# Design review of a minibinder against Neorickettsia CyaY

The target was the CyaY protein from Neorickettsia.

Target sequence: MAGNRLRKQRMKRWCYIWPRGFPWIFLHAMNSEIHFAKLSAVVFDEIVALAGRSPLCDEYDCNEGVVELFLRQGAFLIVGKADLGEIWVSSLAIGAERFYLDDGKRFVNKSGEEIVSWIKKILQL

Starting binder sequence: SHEKIKRILLEAIVRTAGALDRVLGAGASDETIDNAITALLLAIVAYVEVDYADRKAKRERGEPQ

A model of the two together, with the target as the first chain:
Amino acid sequence: MAGNRLRKQRMKRWCYIWPRGFPWIFLHAMNSEIHFAKLSAVVFDEIVALAGRSPLCDEYDCNEGVVELFLRQGAFLIVGKADLGEIWVSSLAIGAERFYLDDGKRFVNKSGEEIVSWIKKILQL
Amino acid sequence: SHEKIKRILLEAIVRTAGALDRVLGAGASDETIDNAITALLLAIVAYVEVDYADRKAKRERGEPQ
């Protein structure tokens, strides 16, 4: 009961706070990019940590929004696409794999596989 | 930094372009060729987007492009 009352009040505040027309679109897009940046940074950090533990990974390079893994079977390029809310992974073996932000919490491919779990399979961990 | 990211992506472009050349010369399957083309295209798209962001940032600071 208290949760329903708070949700109704929160909905009224959202309707009041969100300006009509063009400006609310910019505020929403900016919040989505900030959310993506926070979540993807965690994912990239986890991927780098996994790469450091994998005997298949000879080397890696990383910089804001881009990770490249140099595996014995070939290089994997991992790129954040903030404008789409996606992370893309490519290699000669697979072409490309797209990971979509699911309910704003995790990055999953078309098969429903989460990106860190998918990368673990590539790294044989 | 845009410069470091662009270097990483340029190196990826060169590697994937070289790999595409090798699979074409080896008579690889259509799937292998398609995968190589896709990997190259992703690297190029990522580079172009970072380069565009770099040019936009320089214009906002008044730097030459």

All structures and binding outcomes here were predicted by computation, and none was measured.

## Binder positions 8 and 49

The first design made the change p.Ile8Val in helix 1 of the starting binder, which could not be placed reliably enough on the target to assign contacts to Ile8. The change made for a worse predicted binder. The placement stayed uncertain, so no contacts explained the loss, and the starting sequence remained the working design.

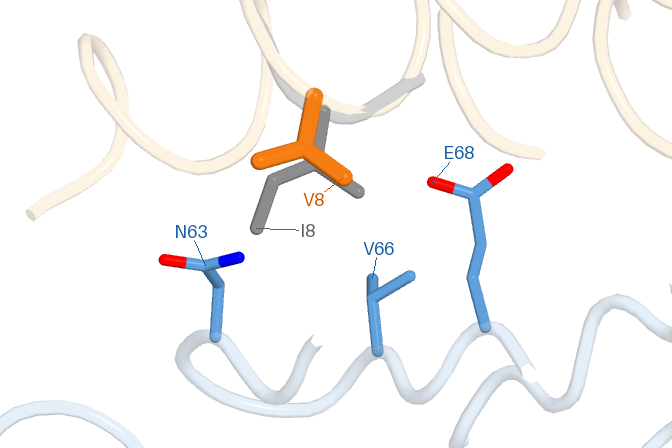
The change p.Ile8Val, with the old binder laid onto the new pose, the old side chain in gray, the new one in orange, and target Asn63, Val66 and Glu68 in blue. Dashes in these pictures mark polar contacts in a single prediction; the discussion ignores those that don't recur across predictions.

In helix 2, p.Glu49Tyr put an aromatic ring in place of an acid that likewise had no assignable partners. Affinity was expected to decrease. The binder still had no dependable position, which left the cause open, and Glu49 was retained.

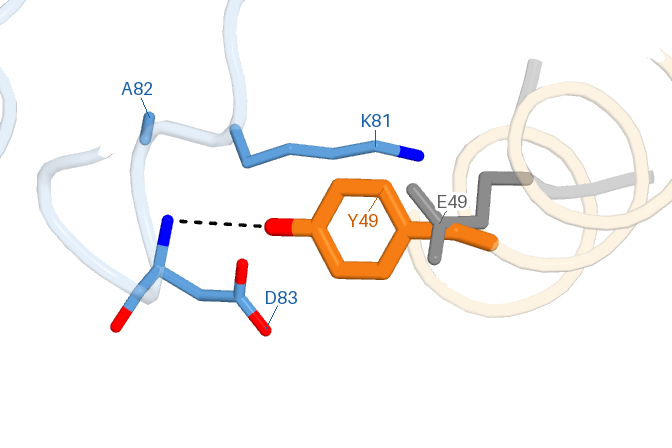
The change p.Glu49Tyr, with target Lys81, Ala82 and Asp83.

At the same position, p.Glu49Asp kept the charge and shortened the side chain by a methylene. The computed call was far better, and this became the working design. The binder now had a defined position, with Asp49 forming a salt bridge to target Lys81 despite the like charge of target Asp83 nearby. The shorter acid probably presented its carboxylate at a distance that suited the lysine, whereas glutamate was longer and more flexible and tyrosine lacked the charge.

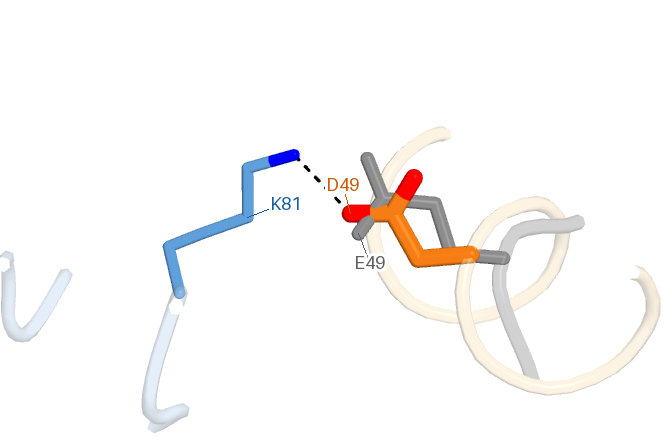
The change p.Glu49Asp, with target Lys81.

## Around target Ser90 to Leu92

The change p.Ala19Asp replaced a helix 1 alanine that rested against target Leu92. The variant showed improved predicted binding and was carried forward. Asp19 still met Leu92, while the contacts of binder Ile8 shifted from target Asp61 and Cys62 to Asn63 and Glu68. Binder Leu9 gained target Val66, and binder Ser1 lost a backbone hydrogen bond to target Asn63. The benefit may have come from this resettling of the helix, since the local contact did not explain it.

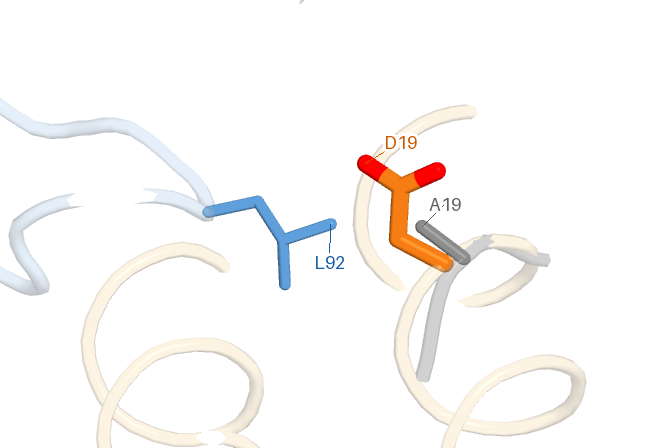
The change p.Ala19Asp beside target Leu92, with the old binder laid onto the new pose.

Next, p.Asp19Ile exchanged that aspartate against target Leu92 for a branched hydrophobic residue. The modelled complex seemed far more loosely bound, and Asp19 stayed. The binder could no longer be placed with confidence. As both alanine and aspartate had fitted, isoleucine may have been too bulky near the backbone, however suitable a partner leucine appeared.

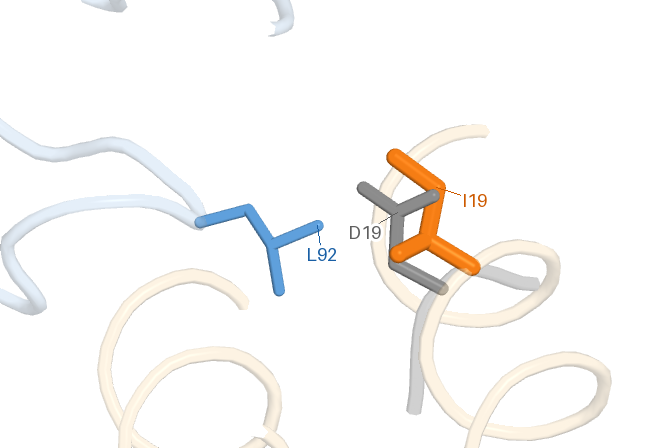
The change p.Asp19Ile, with target Leu92.

In helix 2, p.Ala36Gln lengthened a residue that only grazed target Leu92. Predicted affinity fell far below that of the working design, and the change was dropped. No reliable binding position remained, suggesting that there was little room for a long polar side chain.

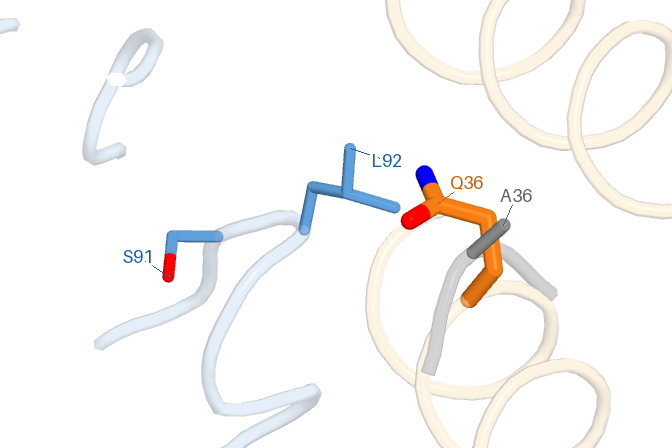
The change p.Ala36Gln, with target Ser91 and Leu92.

One turn along, p.Ala39Thr added a hydroxyl and a methyl to an alanine lying against target Ser91. This made for a far worse binder in the prediction, so Ala39 was kept. Thr39 contacted target Ser90 and Ser91 and hydrogen-bonded to both, and binder Asn35 gained a hydrogen bond to the target Leu92 backbone. However, binder Ile8, Leu9 and Asp19 lost target Glu68, Leu77 and Leu92, respectively. The added bulk probably disturbed helix 1 packing by more than the new bonds could repay.

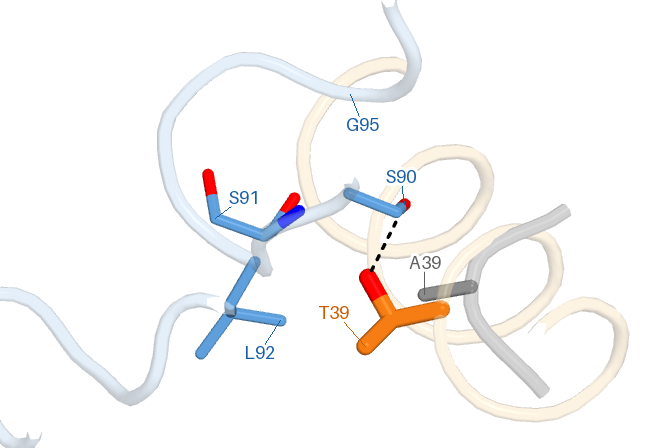
The change p.Ala39Thr, with target Ser90, Ser91, Leu92 and Gly95.

## Along binder helix 1

The change p.Glu11Arg reversed the charge of a residue with no consistent target partner. Affinity was expected to increase, and Arg11 joined the working design. It formed a salt bridge with target Asp61, the likely source of the gain on this acidic stretch. Nearby, binder Ser1 regained its bond to target Asn63, binder Ile8 returned from target Asn63 and Glu68 to Asp61, and binder Ile5 took over from Leu9 against target Val66.

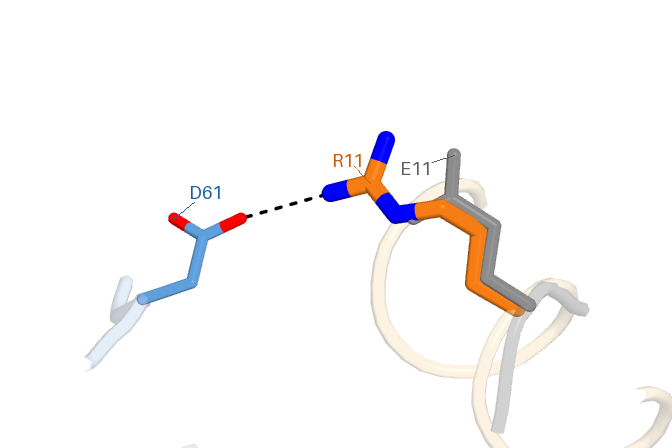
The change p.Glu11Arg, with target Asp61.

With p.Arg15Tyr, the binder gave up an arginine that formed a salt bridge with target Glu68 and leaned on target Ala75. The predicted call was far worse, and the change was set aside. Tyr15 found no lasting contact, and the binder sat differently on the target, suggesting that the arginine had helped to fix its orientation.

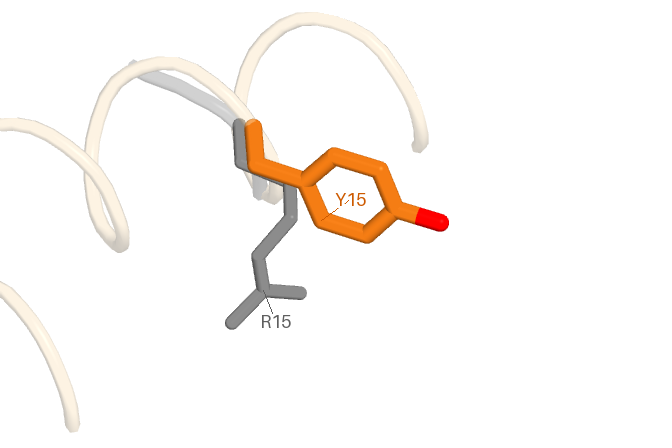
The change p.Arg15Tyr, with the old binder laid onto the new pose and no target residue close enough to draw.

Farther along, p.Arg22Trp replaced an arginine in marginal contact with target Leu92. The variant showed essentially unchanged predicted binding and was not adopted. Trp22 made no persistent contact, so this position probably lay outside the important surface.

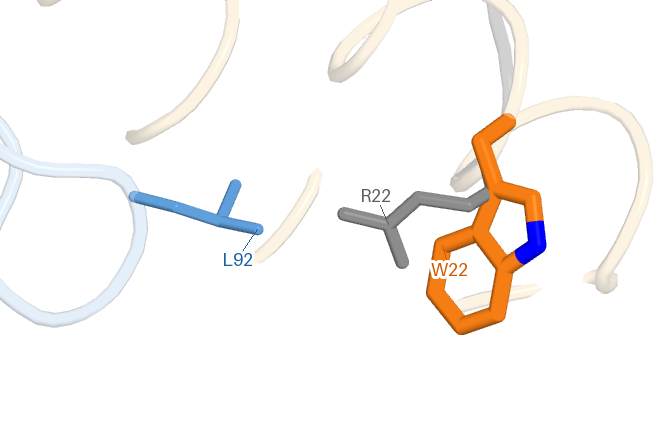
The change p.Arg22Trp, with target Leu92.

The neighboring change, p.Val23Trp, enlarged a valine that nestled against target Leu92. The computed complex seemed much more loosely bound, and Val23 stayed. Trp23 still touched Leu92, and binder Ala39 gained contact with target Ser91, but binder Arg15 lost target Ala75. Accommodating the large ring may have shifted the binder unfavorably.

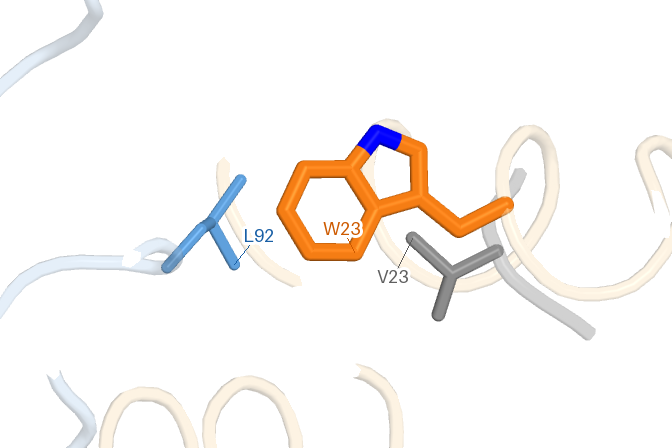
The change p.Val23Trp, with target Leu92.

The change p.Arg15Lys preserved the positive charge at the position engaging target Glu68 and Ala75. Predicted affinity fell relative to the working design, which kept Arg15. Lys15 held the Ala75 contact but lost the salt bridge, and binder Arg11 paired with Glu68 instead. Since neither lysine nor tyrosine made this bridge, arginine's reach and broad guanidinium group probably mattered as well as its charge.

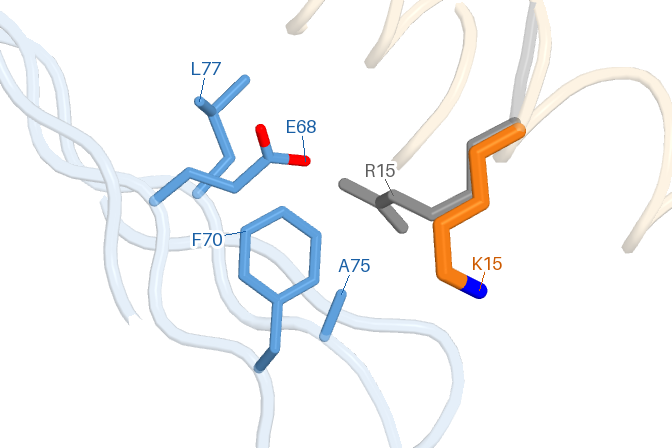
The change p.Arg15Lys, with target Glu68, Phe70, Ala75 and Leu77.

## Binder helix 2 over the target sheet

The change p.Ala39Thr was tried again, now with Arg11 present and Ala39 only brushing target Ser90, Ser91 and Gly95. It made for a far worse predicted binder and was discarded. Thr39 hydrogen-bonded to Ser90 and the Ser91 backbone. Binder Leu9 traded target Leu77 for Val66, which binder Ile8 lost, and binder Asn35 gave up its hydrogen bond to the target Ala93 backbone while gaining target Leu92. Threonine again appeared to make local bonds at the expense of the wider fit.

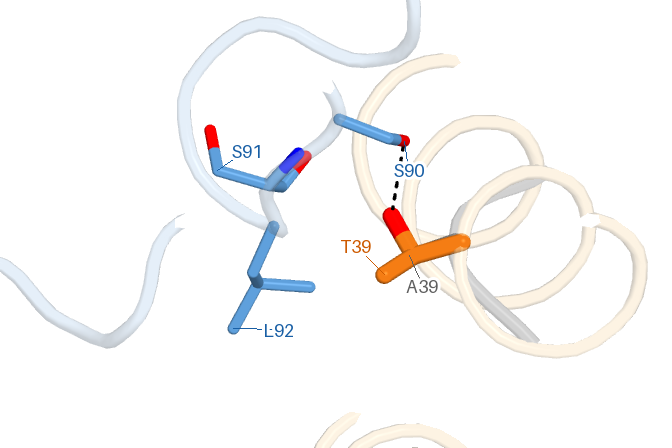
The change p.Ala39Thr near target Ser90, Ser91 and Leu92, with the old binder laid onto the new pose.

The change p.Leu42Val shortened a side chain that spanned target Leu77, Val79, Trp88 and Ser90. Affinity was expected to increase, and Val42 was carried forward. Valine retained only Trp88 and Ser90, but binder Leu9 gained target Val66 as binder Ile5 lost it, and binder Ala39 settled against target Ser91. The smaller residue may have let both helices seat better, even though it touched less itself.

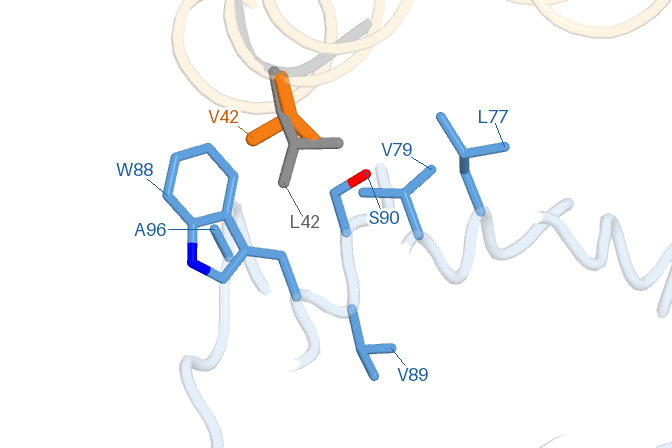
The change p.Leu42Val, with target Leu77, Val79, Trp88, Val89, Ser90 and Ala96.

## Beside target Asn63 and Leu92

Near the binder's N terminus, p.Lys4Leu replaced a lysine lying along target Asn63. The computed call was no real difference, and Lys4 remained. Leu4 only skimmed Asn63, and binder Leu9 lost target Val66, which suggested that neither contact was decisive.

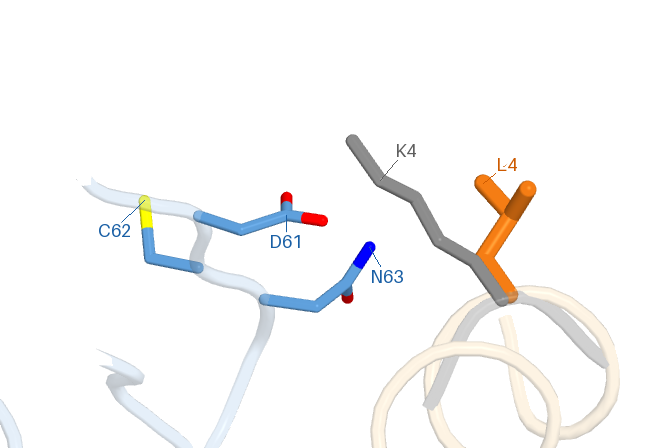
The change p.Lys4Leu, with target Asp61, Cys62 and Asn63.

The change p.Ala36Phe placed an aromatic ring where alanine had scarcely reached target Leu92. The variant showed reduced predicted binding and was not kept. Phe36 made fuller contact with Leu92, but binder Ile8 and Ala12 lost target Val66 and Leu77, respectively, and binder Arg15 moved from target Ala75 to Phe70. Together with the glutamine result, this suggested that bulk at position 36 upset the fit whether polar or hydrophobic.

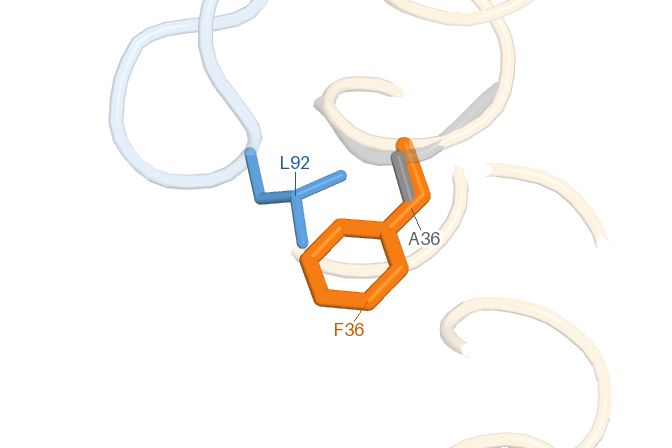
The change p.Ala36Phe, with target Leu92.

## The whole interface

The best design combined p.Glu11Arg, p.Ala19Asp, p.Leu42Val and p.Glu49Asp. It had a confidently modelled interface and was predicted to bind far better than the start.

Final binder sequence: SHEKIKRILLRAIVRTAGDLDRVLGAGASDETIDNAITALLVAIVAYVDVDYADRKAKRERGEPQ

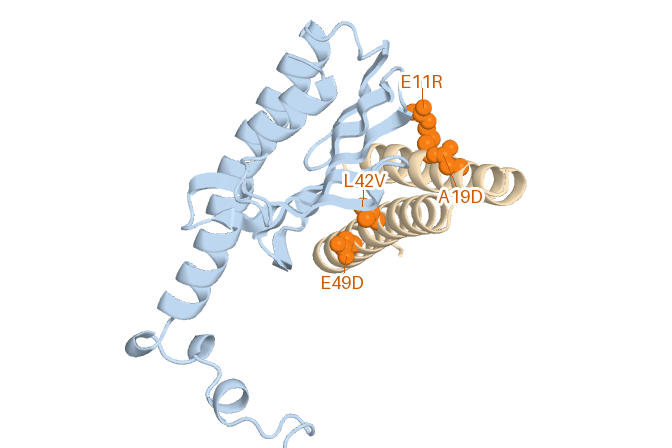
The final complex, with the target in pale blue, the binder in pale orange, and side chains that differ from the start as orange spheres.

The predictions favored a binder with well-matched charges around a compact hydrophobic face. The preferred charges were a short acid at binder position 49 for target Lys81, and arginines at 11 and 15 for target Asp61 and Glu68. Binder Ile8, Leu9 and Ala12 covered the patch around target Val66 and Leu77, while binder Val42, Val45 and Ala46 covered target Val79, Trp88 and Ser90, with valine preferred to leucine at 42. Binder Asp19 and Val23 met target Leu92, and binder Asn35 and Thr38 lay along target Ala93 to Ala96, although these last two binder residues were never varied.

Binder positions 4 and 22 tolerated the substitutions tried. The predictions argued against shortening Ile8, replacing Arg15 even with lysine, or putting bulky hydrophobic residues at 19 and 23. They favored keeping alanine at 36 and 39, where larger side chains fared worse even when they added packing or hydrogen bonds of their own.